Client: The target is a Rieske domain-containing protein from Tetrapoda: MKLKVLPILSAGSCKFLENWLTLAFLSFNMNSSVLQEHPASGSQNMGQTRSKPEEEDDSAVLVAQEEDFKESKRVRARVNDREVVIFYHDGKYNALDLRCYHAGGPLHLGEIEDIGGQTCVICPWHKYKIALATGEGLYEGSDPQDPKETMWFSKGVKQRIHKVMVRNGGVYVKLSDTRIQCESDYYTSKTFDEDNNMLGS

The starting minibinder is: SMSPAQLRRMAREMEEALQVLENMIEELRRYYGPDNPELQELRRELRRIRRYHERIEPTEEDLKDVLMEIRELHDMIMDYSERNSQ

Modelled complex:
């Protein structure tokens, strides 16, 4: 009998979770260990989003100058109380909600990689891949035609993107229409108290 | 691959698992104190996972994400308990 392992947590709860996790991983055909990353195998040349000459728009907000991207290639900004990050990559500006749709991770700290023919930011917390041009969440799965190979799939749009306009050396952001729901909306500061995760008992 | 009915069942089971994890965290908080910063962090992670699970439709890929989060939280709870039981 092992006595030193059970001072506080009930044996029933521990056993339930261990058994349930085992069965759940089997149901999804998943390894219970850490998932391995796969190299991108596809070479699709998806169209680049170019900086657009834009007409003047009163709702667009000046957030940076073009020279602010020379060293960091990214700028974080607050547009009408919404945190965004603007990336400059391959001559294109892309603006997204700053907080990752999955867990609120800081996308401005993420690396940029080409994945499945699309330029993506990789959230530093859980390595979620988000396409800069579309806001789609990408994931790697088995190729249905050859199960020994993998390919990239989309979960659909998960991260809200915003319009970027460059005018007279200034970088402007126009927020997308928030009446259409997007999963990254959950982590914006406007709809969630920053101290709610620290509720007093 | 799982049918829509199987996915809905798995989603309900995940809510049960999250409730058990919450109970385990609260047992640790009662024993080690409610102001313990590591236990407060575990509680915040539990609440984050539950909010994510409640927002998503039960697609296979999104439920796999939730399952990984539940596994990691469970490992963190057990690690805390083991480290502090001595």
């Amino acid at each position: 009998m092992k006595l030193k392992v059970l001072p506080i947590l009930s044996a029933g709860s521990c056993k339930f979770l261990e058994n349930w996790l085992t069965l759940a991983f089997l149901s999804f055909n998943m390894n219970s260990s850490v998932l391995q990353e796969h190299p991108a195998s596809g070479s699709q040349n998806m169209g680049q989003t170019r900086s657009k000459p834009e007409e003047e728009d009163d709702s667009a907000v000046l957030v940076a100058q073009e020279e602010d991207f020379k060293e960091s290639k990214r700028v974080r900004a607050r547009v009408n109380d919404r945190e965004v990050v603007i990336f400059y990559h391959d001559g294109k500006y892309n603006a997204l909600d700053l907080r990752c749709y999955h867990a609120g991770g800081p996308l401005h700290l993420g690396e940029i990689e080409d994945i499945g023919g699309q330029t993506c930011v990789i959230c530093p917390w859980h390595k979620y891949k988000i396409a800069l041009a579309t806001g789609e969440g990408l994931y790697e799965g088995s190729d249905p035609q050859d199960p020994k190979e993998t390919m990239w799939f989309s979960k659909g749009v998960k991260q809200r993107i915003h319009k970027v306009m460059v005018r007279n050396g200034g970088v402007y952001v126009k927020l997308s229409d928030t009446r259409i729901q997007c999963e990254s909306d959950y982590y914006t500061s406007k709809t969630f108290d920053e101290d709610n995760n620290m509720l007093g008992s | 691959s799982m049918s829509p009915a199987q996915l809905r069942r798995m989603a309900r089971e995940m809510e049960e698992a999250l409730q058990v994890l919450e109970n385990m965290i609260e047992e640790l908080r009662r024993y080690y104190g409610p102001d313990n910063p590591e236990l407060q962090e575990l509680r915040r992670e539990l609440r984050r996972i539950r909010r994510y699970h409640e927002r998503i439709e039960p697609t296979e890929e999104d439920l796999k994400d939730v399952l990984m989060e539940i596994r990691e939280l469970h490992d963190m709870i057990m690690d805390y308990s083991e480290r502090n039981s001595q």

Consultant: Every structure and outcome here is computed, and none comes from measurement.

Client: Assess whether the binder substitutions M10Q/M24L/S85W damage binding.

Consultant: They don't; predicted binding is about level, so the starting design remains the incumbent. In a shifted pose, position 10 loses the target's A24 and position 24 loses its L17, while W85 finds target P7. Gains and losses may cancel.

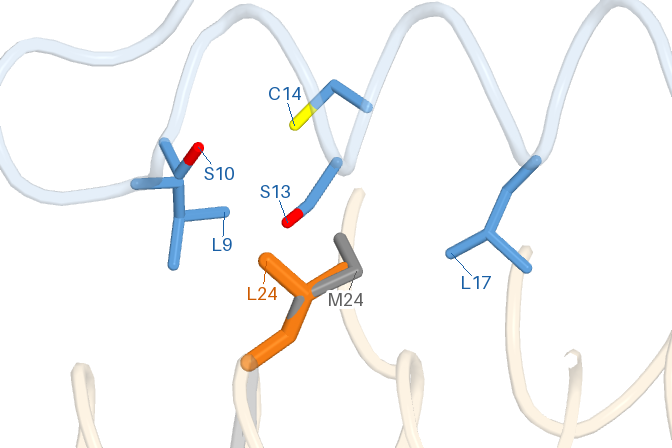
M24L, with the old side chain in gray, the new in orange, and target residues including L9, S13 and L17 in blue. Throughout, dashed lines are the polar contacts of just the one model drawn; the text goes by what most predictions agree on, which may be fewer bonds.

Client: Tell me whether R48Y/I56K/L67V affects binding.

Consultant: It seems to: predicted binding weakens, and the mutant has no reliable placement. L67, on the binder's third helix, sat against target W20, A24, F25 and F28. Valine may be too short for that hydrophobic patch, though the other substitutions could contribute.

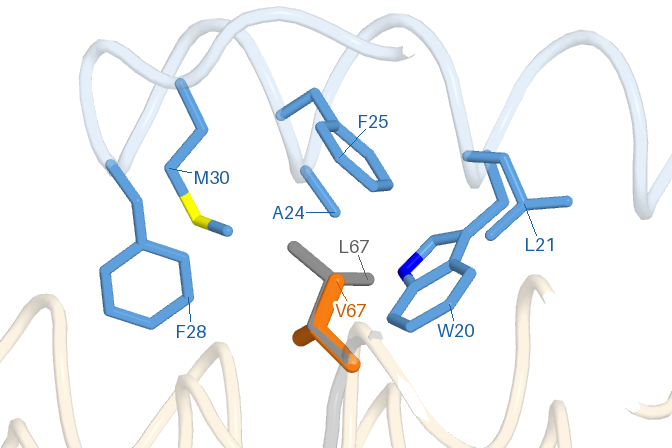
L67V overlaid on the earlier pose, beside target W20, A24, F25 and F28.

Client: Is the M10I/E13Q/K64R mutant a weaker or stronger partner?

Consultant: Weaker, the prediction suggests. Q13 keeps the hydrogen bond to target W20, and R64 adds a bond to the target's F28 backbone and contact with its L35. However, I10 loses target A24, perhaps because branched isoleucine lacks methionine's reach.

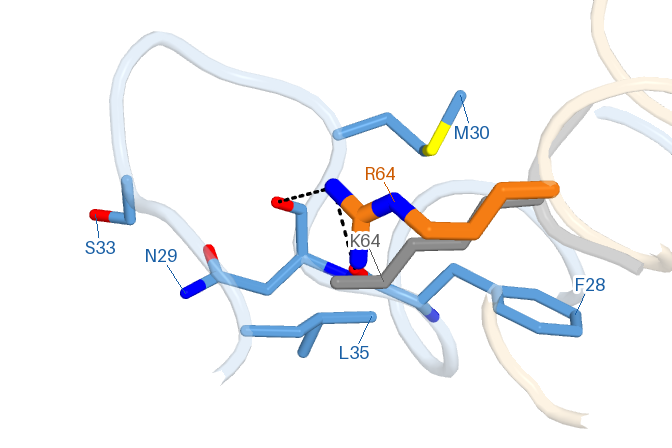
K64R with target F28, M30 and L35.

Client: Assess whether Y32W/R51K/D65S damages binding.

Consultant: It does; predicted binding suffers. The pose moves, W32 only grazes target I8, K51 loses arginine's hydrogen bond to target Y186, and neutral S65 gives up the salt bridge to target K155. Any of these could matter.

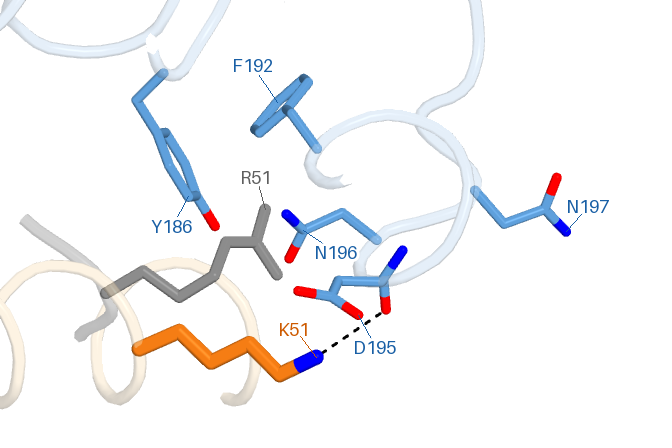
R51K with target Y186, D195 and N196.

Client: Tell me whether L21Y/R55V/E69Y affects binding.

Consultant: It doesn't appear to in the prediction. Y21 meets target L17 as leucine did. Positions 55 and 69 lose their hydrogen bonds to the target's Y101 backbone and H102 as the binder shifts, suggesting those bonds are dispensable.

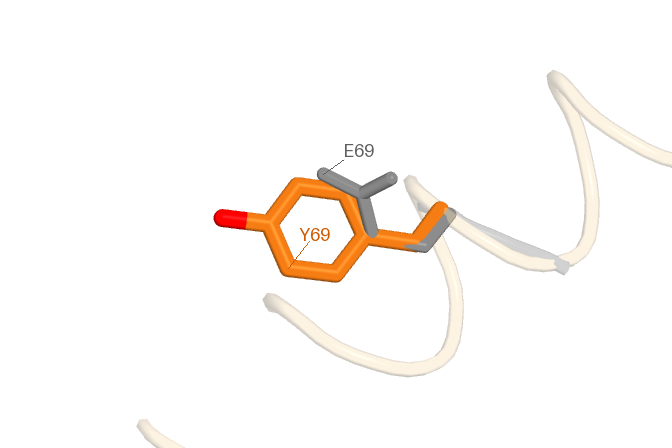
E69Y, with the old binder overlaid on the new pose and no target residue near enough to draw.

Client: Is E15Q/E27D/R71V a weaker or stronger partner?

Consultant: Stronger, by prediction, and it becomes the incumbent. On the third helix, R71 lay against target L21 and F25; V71 meets F25 and L35, a greasy surface that plausibly prefers an uncharged neighbor. The pose adjusts, bringing binder L67 against target M30. Q15 has no stable contact and D27 merely brushes target I8, but neither can be ruled out.

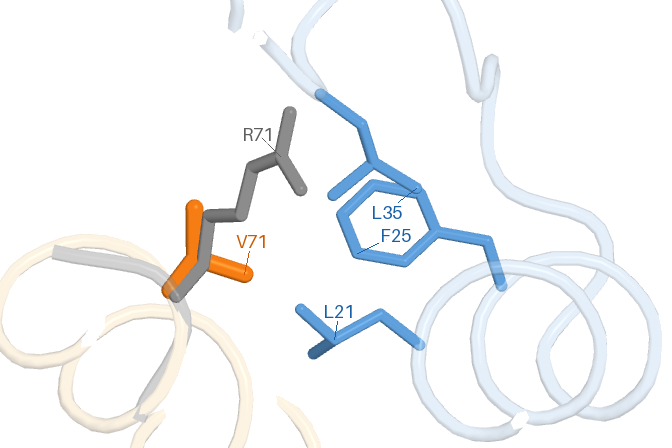
R71V with target L21, F25 and L35.

Client: Assess whether M10T/L67K/Q86L damages binding.

Consultant: It does; predicted binding suffers badly, with no dependable pose. Binder M10 and L67 both covered target W20, A24 and F28. Threonine is short and polar, and lysine would put a charge into that patch, which probably spoils the packing. Q86 had no lasting contact.

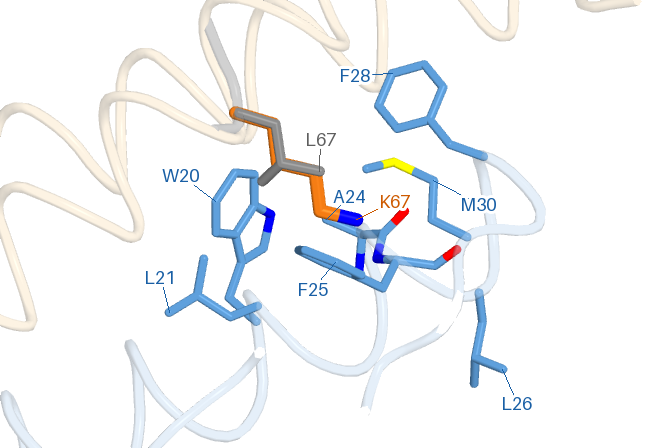
L67K overlaid on the earlier pose, among target W20, A24, F25, F28 and M30.

Client: Tell me whether L28I/G33L/S85L affects binding.

Consultant: It seems to: modelled binding weakens. I28 retains target L9, L85 picks up target I8, and loop residue L33 makes no stable contact. The binder shifts, however, and its V20 and M24 leave target L17, which may explain the decline.

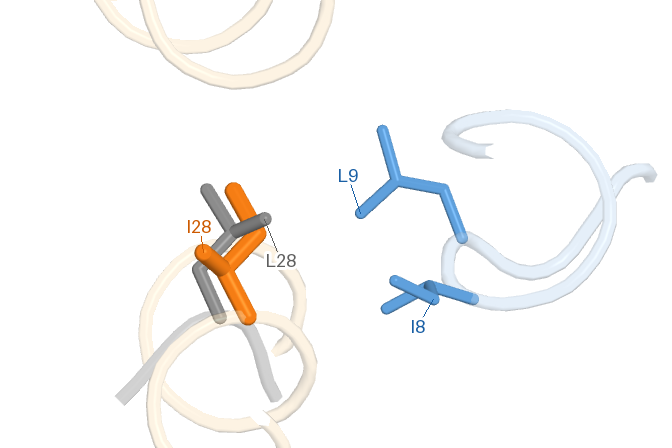
L28I with target I8 and L9.

Client: Is A17F/G33W/D75N a weaker or stronger partner?

Consultant: Much weaker in the prediction, which cannot place it confidently. A17, on the binder's first helix, sat directly against target W20, where a phenyl ring may not fit. Losing the flexible loop glycine could also hurt. D75 scarcely touched target Q36.

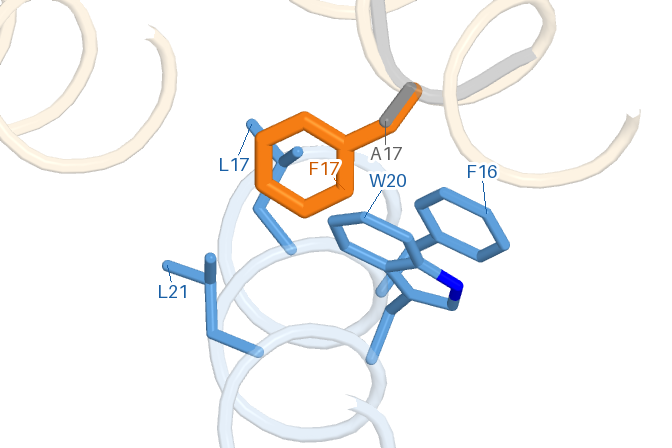
A17F overlaid on the earlier pose, beside target F16, L17, W20 and L21.

Client: Assess whether E16G/Q19N/Y31H damages binding.

Consultant: It doesn't; predicted binding improves greatly, making this the incumbent. Q19 had no stable contact, but in the shifted pose N19 hydrogen-bonds to the backbone of target strand residues L62 and R78 and rests on V63. G16 skims target V61 and L62, so removing glutamate may let the first helix approach. Binder R12 now engages target D58 and S59, while H31 keeps target I8. The credit belongs to the substitutions together.

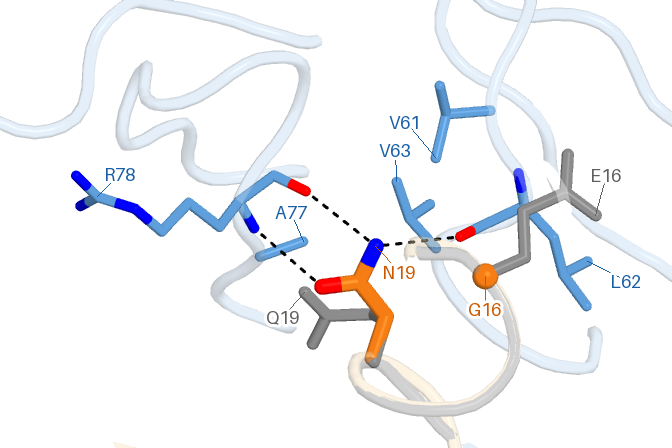
Q19N/E16G with target V61, L62, V63 and R78.

Client: Tell me whether E60N/L67V/D75A affects binding.

Consultant: It seems to: predicted binding weakens sharply. V67 holds target A24 and F28 but loses W20, F25 and M30, again suggesting valine underfills the patch. A75 also forfeits the hydrogen bond that aspartate makes to target H38 in the incumbent. N60 still touches target F28.

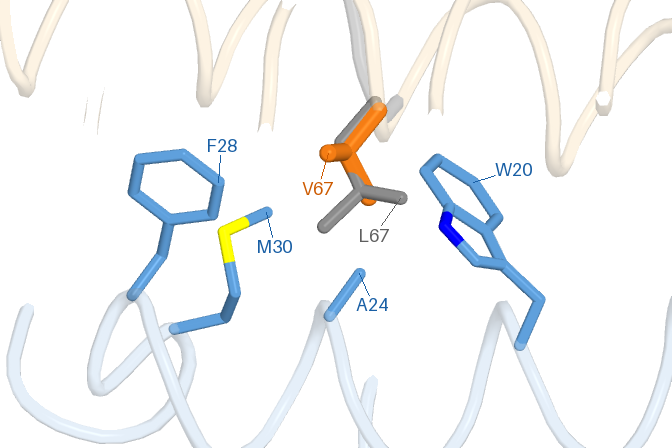
L67V with target W20, A24, F28 and M30.

Client: Is Q15R/N19Q/R50M a weaker or stronger partner?

Consultant: Far weaker, as modelled. In the incumbent, Q15 bonds to target N80 and N19 to the strand backbone; neither replacement holds a contact. Glutamine keeps asparagine's amide, but its extra length may misplace it. M50 removes a positive charge near target R78, yet loses that contact too.

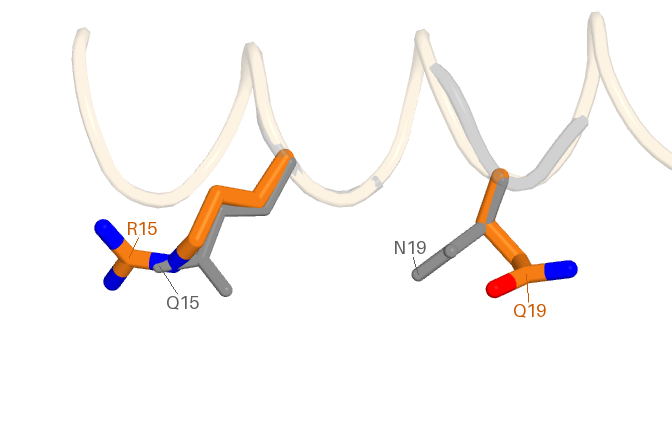
Q15R/N19Q, with the old binder overlaid on the new pose and no target residue near enough to draw.

Client: Assess whether R12K/R30K/E54R damages binding.

Consultant: It does; computed binding suffers severely, and none of the new side chains stays on the target. R12 bonded to the backbone of target D58 and A60, which lysine may fail to bridge without arginine's broad guanidinium group. E54R turns the salt-bridge partner of target R78 into a like charge. R30 only brushed target S72.

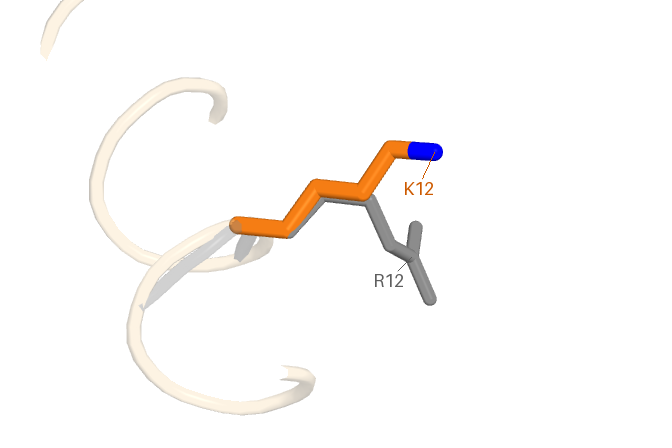
R12K, with the old binder overlaid on the new pose and no target residue within drawing range.

Client: Tell me whether R43H/K64R/H74F affects binding.

Consultant: It doesn't appear to; predicted binding is similar, and the incumbent stays. F74 keeps target L17 and L21 and adds E18, while R64 preserves contact with target F28 and M30. H43 loses a salt bridge to target D195, which is either minor or compensated.

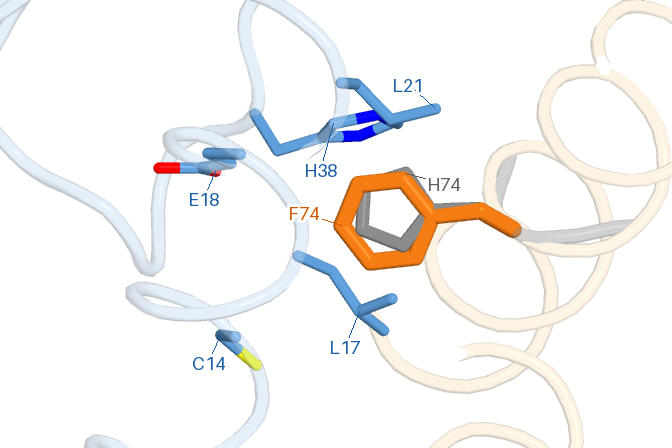
H74F with target L17, E18 and L21.

Client: Is Q15Y/R29Q/H74V a weaker or stronger partner?

Consultant: Much weaker, the prediction indicates. Y15 still bonds to the target's N80 backbone but loses its side chain and V61. V74 hardly reaches target L17 and L21, suggesting that a ring fills this space better. R29 had only a glancing contact with target S201.

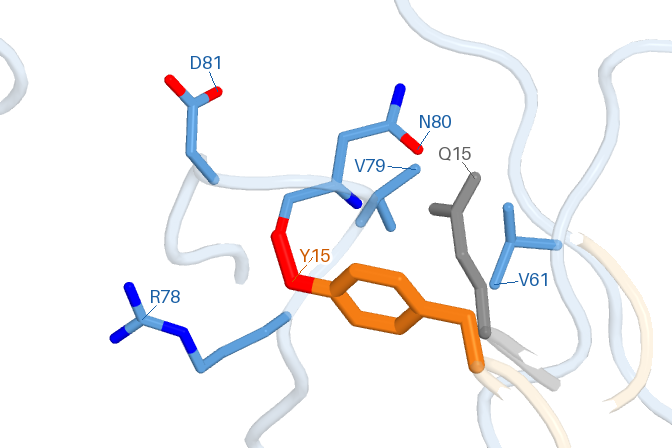
Q15Y with target V61, R78 and N80.

Client: Assess whether N19E/R29P/E60D damages binding.

Consultant: It does; predicted binding falls steeply, and no trustworthy pose emerges. Unlike asparagine, the E19 side chain cannot donate hydrogen bonds to the target's backbone. Proline may also disrupt the first helix, and D60 shortens a side chain that lay on target F28. These possible causes cannot be separated.

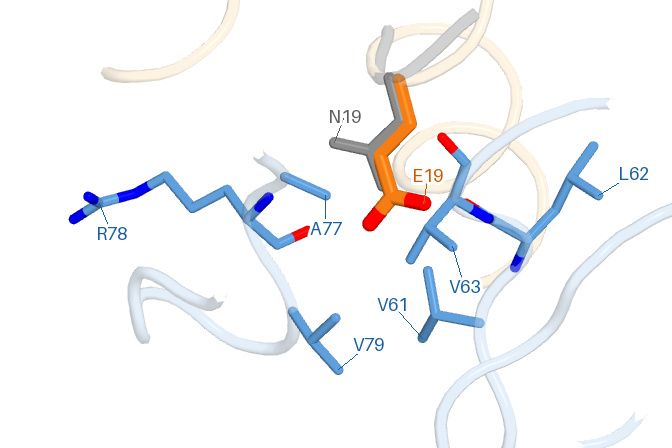
N19E overlaid on the earlier pose, beside target L62, V63 and R78.

Client: Which design is best overall?

Consultant: The one carrying E15Q/E27D/R71V and E16G/Q19N/Y31H, predicted to bind far better than the start, with a confidently modelled interface: SMSPAQLRRMAREMQGALNVLENMIEDLRRHYGPDNPELQELRRELRRIRRYHERIEPTEEDLKDVLMEIVELHDMIMDYSERNSQ

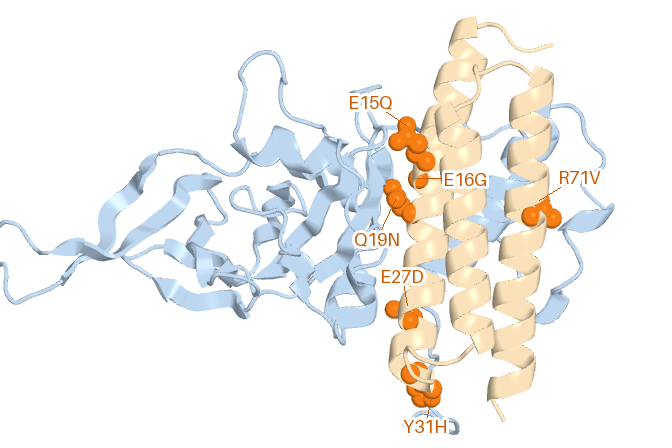
The final complex, with the target in pale blue, the binder in pale orange, and side chains changed from the start as orange spheres.

Client: What does this target want from a binder?

Consultant: The predictions favor hydrophobic coverage of the target's helical face from L17 to F28. Binder M10, M14 and L67 cover its W20 and F28, V20 and M24 cover its L17, and V71 meets its F25. Binder position 17 seems to suit a small residue, and 74 a ring, either histidine or phenylalanine.

They also favor precise polar contacts with the target's strands and nearby loops: on the binder, arginine at 12, glutamine at 15 and asparagine at 19, with little bulk at 16 and an acid at 54 facing target R78.

They argue against shortening or charging binder position 67, enlarging 17, shrinking 74, reversing the charge at 54 or putting proline in the first helix. Even the conservative R12K and N19Q occur in mutants predicted to be far weaker. Because the substitutions come in groups, each single-position preference remains an inference.